# Mutating a minibinder against peptidoglycan-associated protein

The target is peptidoglycan-associated protein from Gammaproteobacteria.

Target sequence: MAGCTSTKTEDESADTMQPMTEQPETVQPAEPAPAPEPVKPSVSTRDTLLFPINDVDTEELPGIFYFDFDQAIVKRSGHAELNKHAKALADDPSLRVRLEGHADERGTREYNLALGERRANAVKAYLMSQGALASQIEVISYGEEKPAVDGHNEAAWAKNRRVQIVYKK

Starting binder sequence: DNREVYSQALDNAFENGKSYETIKRLIDFILEQSKDSIDMIEFLINFLKFYEKDDKNGKKLIKALKKYLKEKKKEAQ

All structures and binding outcomes here are computational predictions, not measurements.

## Candidate 1

The binder's second helix takes lysine in place of Arg25, which rests against target Leu133, and isoleucine in place of Leu26, which meets target Ala125 and Ser129. When these mutations enter the starting design, predicted binding is greatly weakened. No reliable complex emerges, so contacts cannot explain why such conservative changes fare poorly. The starting design remains the running best.

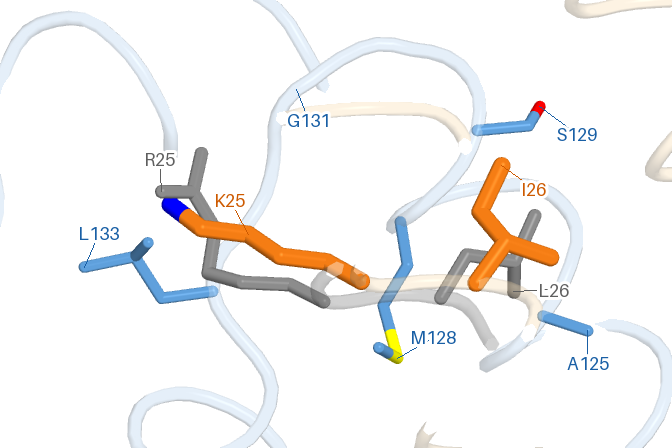
Lys25 and Ile26 near target Ala125, Ser129 and Leu133, with old side chains gray, new ones orange and target residues blue. Here and below, any dashes link polar atoms that lie close in one sampled model; the text follows the consensus of the predictions, so the two can differ.

## Candidate 2

The binder gets phenylalanine in place of Asn2, a loop residue against target Arg118, and leucine in place of Thr22, which grazes target Met128, Ser129 and Gly131 from helix 2. Predicted target engagement is comparable to the running best, which stays. Phe2 finds no lasting partner and Leu22 remains peripheral. Gains elsewhere, including binder Tyr6 against target Ala125, may offset the lost contacts.

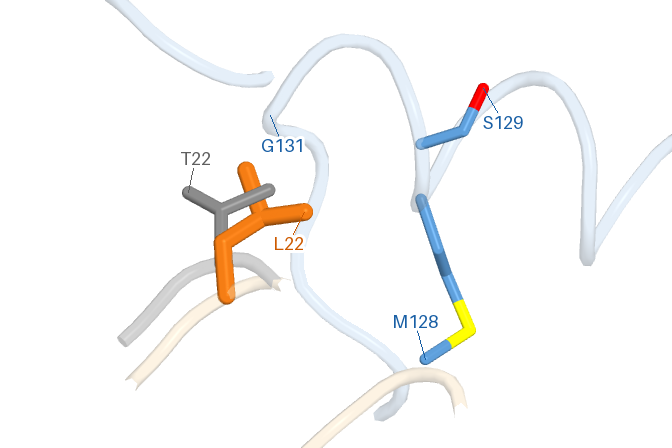
Leucine at binder position 22, with target Met128, Ser129 and Gly131.

## Candidate 3

This candidate has aspartate in place of Ala9, which faces target Ala125 from helix 1, and alanine in place of Lys18, a loop residue against target Gln130. The model says the pair severely weakens the interface, and it is dropped. The binder cannot be placed reliably. Burying a charge against alanine could be costly, as could losing lysine's reach.

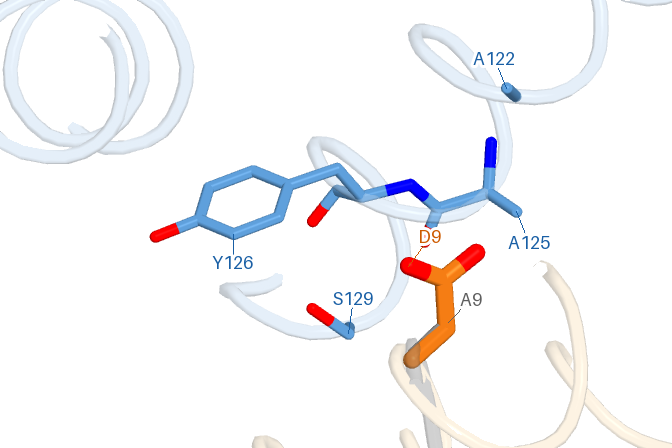
Aspartate at binder position 9, overlaid on the earlier pose near target Ala125 and Tyr126.

## Candidate 4

The mutations are methionine in place of Ala13 (helix 1, against target Ser129), serine in place of Lys18 (against target Gln130), and methionine in place of Leu26 (against target Ala125 and Ser129). The predicted binding call is a large loss, so none is kept. Both methionines retain the old contacts, and Met26 adds target Met128. However, Ser18 has no stable partner and binder Arg25 leaves target Leu133. Shortening position 18 or crowding Ser129 could be responsible.

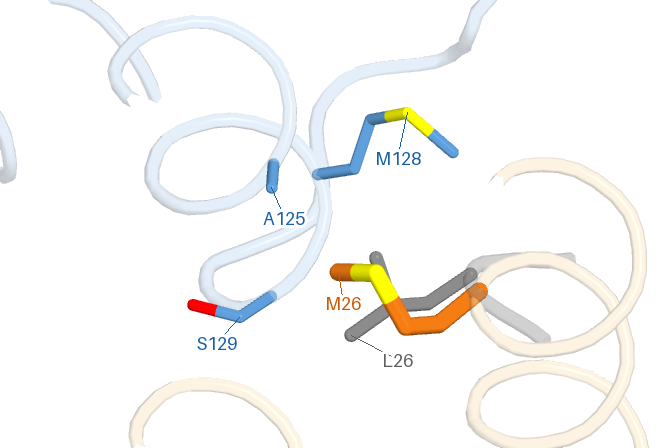
Methionine at binder position 26, with target Ala125, Met128 and Ser129.

## Candidate 5

Next come leucine in place of Asn16, which brushes target Gln130 from helix 1, and isoleucine in place of Thr22, at the fringe of target Met128, Ser129 and Gly131. My read of the prediction is a probable loss in affinity, and the running best stands. Leu16 stays marginal while Ile22 settles against Gly131. These contacts do not explain the decline.

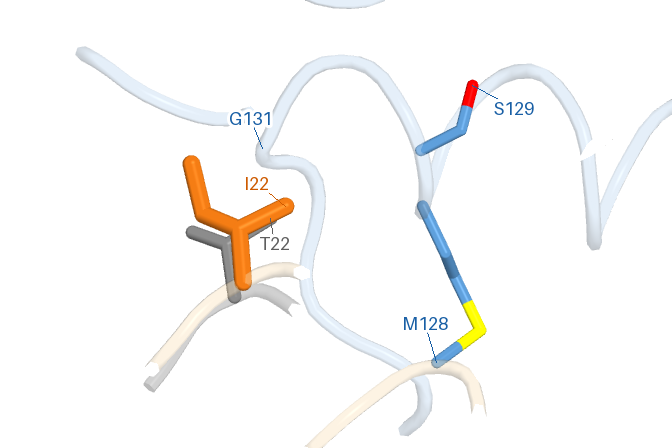
Isoleucine at binder position 22, with target Met128, Ser129 and Gly131.

## Candidate 6

The binder takes isoleucine in place of Val5, which touches target Ile73 and Ala122 from helix 1, and arginine in place of Lys18, beside target Gln130. The short version: better predicted binding, making this the running best.

Ile5 keeps Ala122 and trades Ile73 for target Ala72 and Asn121. Arg18 both lies against Gln130 and hydrogen-bonds to it, which suits a long side chain rich in donors. Binder Asn12 also reaches target Tyr126, though binder Phe29 loses target Ala125. Either mutation could account for the gain.

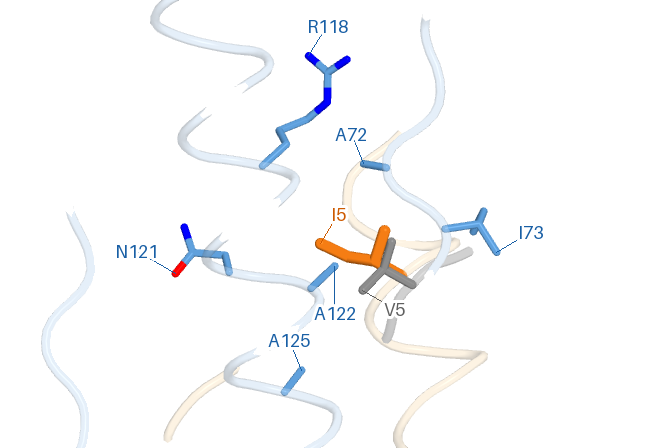
Isoleucine at binder position 5, with target Ala72, Ile73, Asn121 and Ala122.

## Candidate 7

This candidate carries aspartate in place of Arg18 (bonded to target Gln130), histidine in place of Arg25 (against target Leu133), and asparagine in place of Gln33 (helix 2, skimming target Asn121). With these in the running best, predicted binding falls sharply, and they are discarded. No dependable arrangement appears. Each new side chain is shorter, so lost reach is a plausible cause.

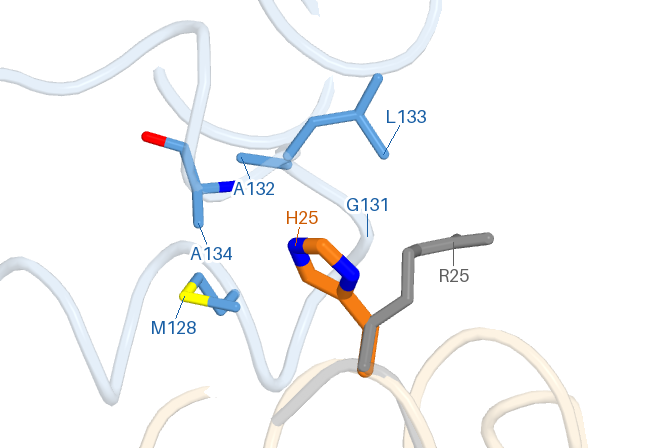
Histidine at binder position 25, overlaid on the earlier pose near target Met128 and Leu133.

## Candidate 8

Helix 2 receives glutamine in place of Leu26, against target Ala125 and Ser129, and tyrosine in place of Phe29, against target Lys124 and Met128. Modelled engagement is far below the running best, which stays. The model finds no convincing complex. Both mutations add polar groups to nonpolar packing positions, where shedding water may go unrewarded.

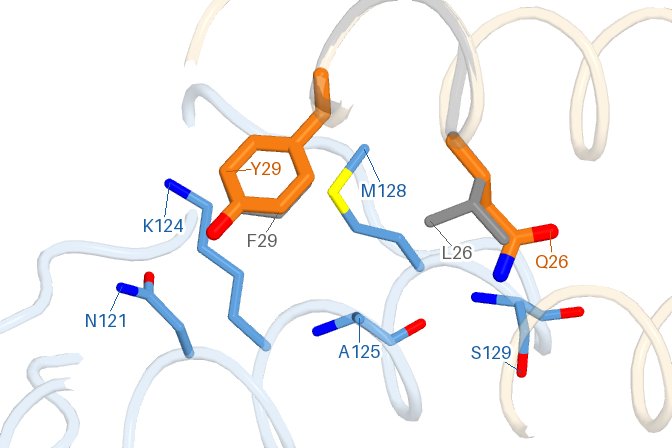
Binder Gln26 and Tyr29, overlaid on the earlier pose near target Lys124, Ala125, Met128 and Ser129.

## Candidate 9

The binder gets alanine in place of Ile5 (against target Ala72, Asn121 and Ala122), Asn12 (helix 1, against target Tyr126) and Leu65 (helix 4, with no regular target contact). The model says these strengthen the interface, and this becomes the running best.

Ala5 keeps only Ala122, Ala12 still meets Tyr126, and Ala65 stays out of the interface. Binder Asn2 now hydrogen-bonds to the target's Arg118 backbone and binder Asn16 to target Gln130, while binder Tyr6 meets target Ala125. Small, helix-favoring residues may let helix 1 seat better, though no single mutation can be credited.

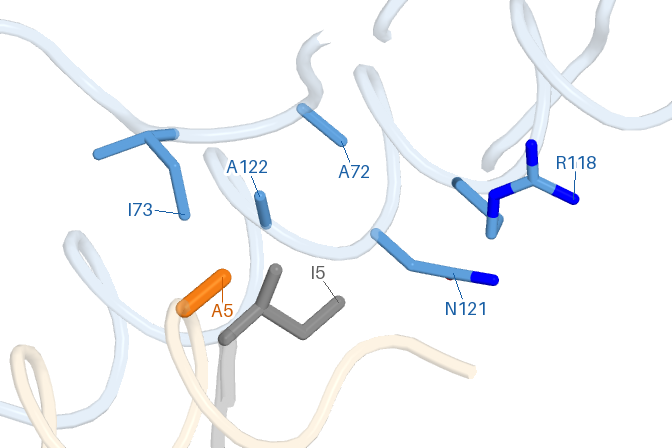
Alanine at binder position 5, with target Ala72, Asn121 and Ala122.

## Candidate 10

The mutations are lysine in place of Glu4 (helix 1, against target Ile73), arginine in place of Phe29 (now spanning target Asn121, Lys124, Ala125 and Met128), and methionine in place of Gln33 (now hydrogen-bonded to Asn121). The computed binding call is a heavy loss, and all are dropped. With no trustworthy structure, I can only suspect the positive charge near Lys124, the missing ring or the loss of Gln33's bonding amide.

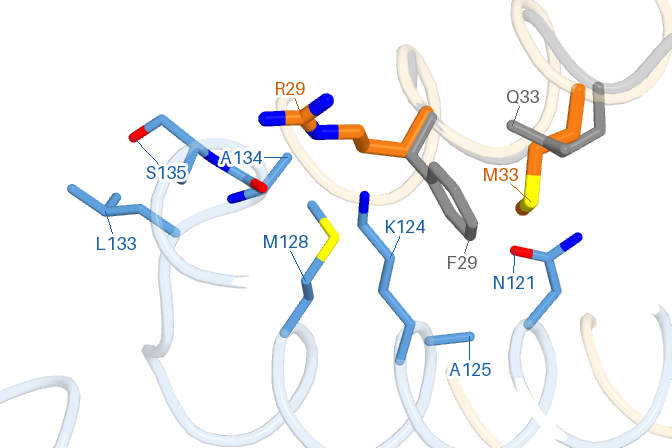
Binder Arg29 and Met33, overlaid on the earlier pose near target Asn121, Lys124 and Met128.

## Candidate 11

The binder takes valine in place of both Ala9, against target Ala125, and Leu26, against target Ala125 and Ser129. My read is probably no real difference in predicted affinity, so the running best holds. Val9 adds target Tyr126, and Val26 shifts from Ala125 to target Met128. Binder Arg18 moves its hydrogen bond from target Gln130 to the Ser129 backbone. The interface seems to accommodate these compact nonpolar residues by rearranging.

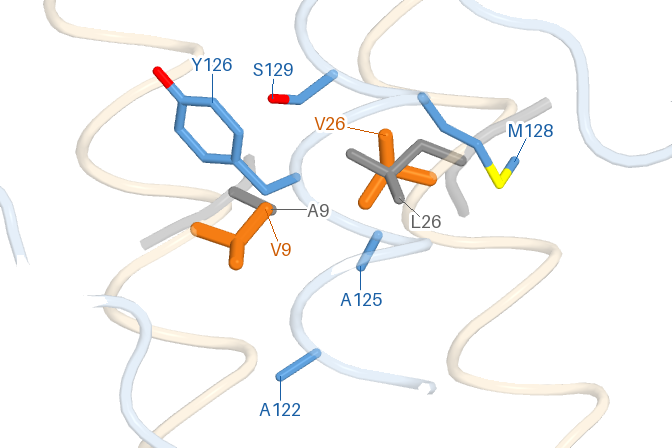
Valines at binder positions 9 and 26, with target Ala125, Tyr126, Met128 and Ser129.

## Candidate 12

This candidate has arginine in place of Ala9 (against target Ala125), glutamate in place of Arg25 (against target Leu133), and tryptophan in place of Phe29 (over target Asn121, Lys124, Ala125 and Met128). In short, predicted binding is much worse, and nothing carries forward. The binder's placement is uncertain. Arginine, like aspartate earlier, puts charge at a nonpolar contact, and tryptophan may be too bulky.

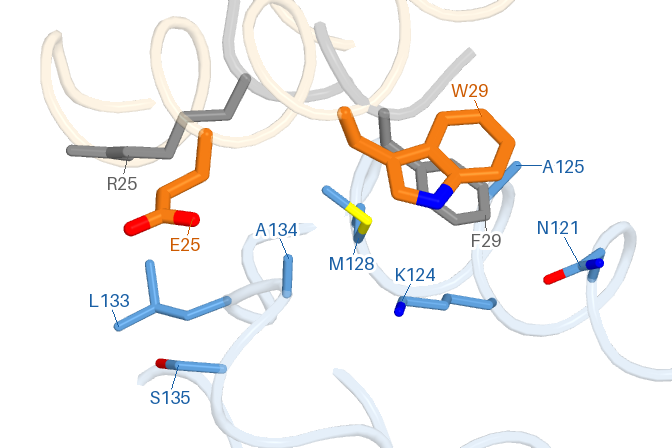
Binder Glu25 and Trp29, with target Lys124, Met128 and Leu133.

## Candidate 13

The binder gets arginine in place of both Ala13, against target Ser129, and Phe29, on the patch around target Lys124 and Met128. When these enter the running best, expected binding is greatly weakened, so they are set aside. No credible complex forms in the model. Arg29 recurs from candidate 10, making it suspect, but Arg13 could also crowd Ser129.

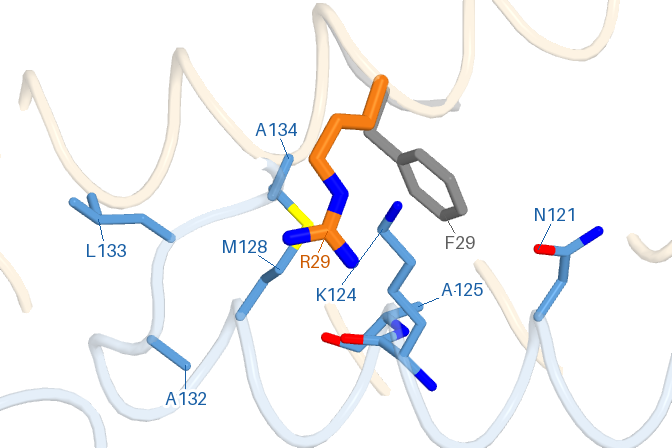
Arginine at binder position 29, overlaid on the earlier pose near target Asn121, Lys124 and Met128.

## Candidate 14

The mutations are leucine in place of Asn2 (bonded to the target's Arg118 backbone), serine in place of Glu4 (against target Ile73), and proline in place of Ala13 (against target Ser129). Predicted engagement is sharply reduced, and the running best stays. Leu2 and Ser4 only graze their former partners, while Pro13 merely brushes target Gln130, which binder Arg18 releases. Proline may distort helix 1, and leucine's side chain cannot hydrogen-bond.

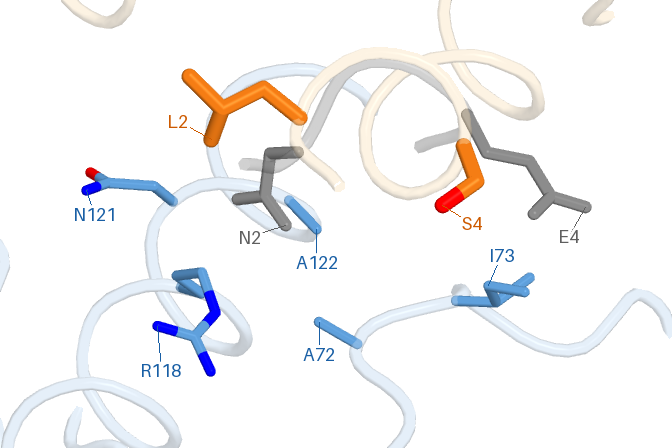
Binder Leu2 and Ser4, with target Ile73 and Arg118.

## Candidate 15

Helix 2 takes aspartate in place of Thr22, at the edge of target Met128, Ser129 and Gly131, and alanine in place of Arg25, against target Leu133. The model says the interface is about as strong as before, and the running best is retained. Asp22 makes no consistent contact, and Ala25 just brushes Met128. Binder Asn16 and Arg18 lose their bonds to target Gln130, but new packing of Arg18 against Ser129 and binder Leu26 against Met128 may compensate. Arg25 therefore looks dispensable, at least in this pairing.

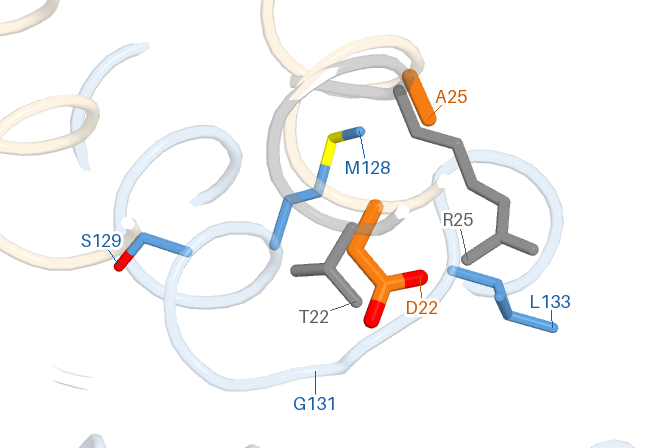
Binder Asp22 and Ala25, with target Met128, Ser129, Gly131 and Leu133.

## What the predictions favor

Candidate 9 is the best overall, with a confidently modelled interface and far better predicted binding than the start. It differs by Ala5, Ala12, Arg18 and Ala65.

Final binder sequence: DNREAYSQALDAAFENGRSYETIKRLIDFILEQSKDSIDMIEFLINFLKFYEKDDKNGKKLIKAAKKYLKEKKKEAQ

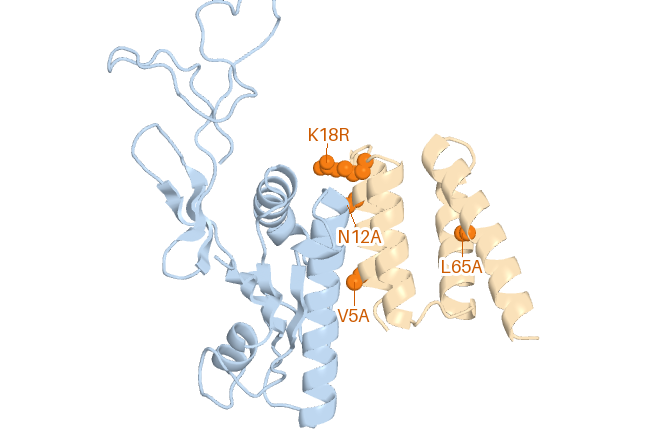
The final complex, with the target pale blue, the binder pale orange and side chains that differ from the start as orange spheres.

The predictions favor small nonpolar residues at binder positions 5, 9, 12 and 13, facing target Ala122, Ala125, Tyr126 and Ser129. On helix 2, they favor leucine at 26 against Ala125 and Ser129, and phenylalanine at 29 across target Asn121, Lys124, Ala125 and Met128. Valines at 9 and 26 are tolerated together.

Around this core, the favored binder residues are polar: Asn2 bonds to the target's Arg118 backbone, Asn16 and Arg18 to target Gln130, and Gln33 to Asn121, while Glu4 rests against target Ile73.

The predictions argue against charge at binder position 9, bulk or proline at 13, short side chains at 18, glutamine at 26 and replacing Phe29. Every candidate combines mutations, so these preferences are inferences from recurring patterns and chemistry.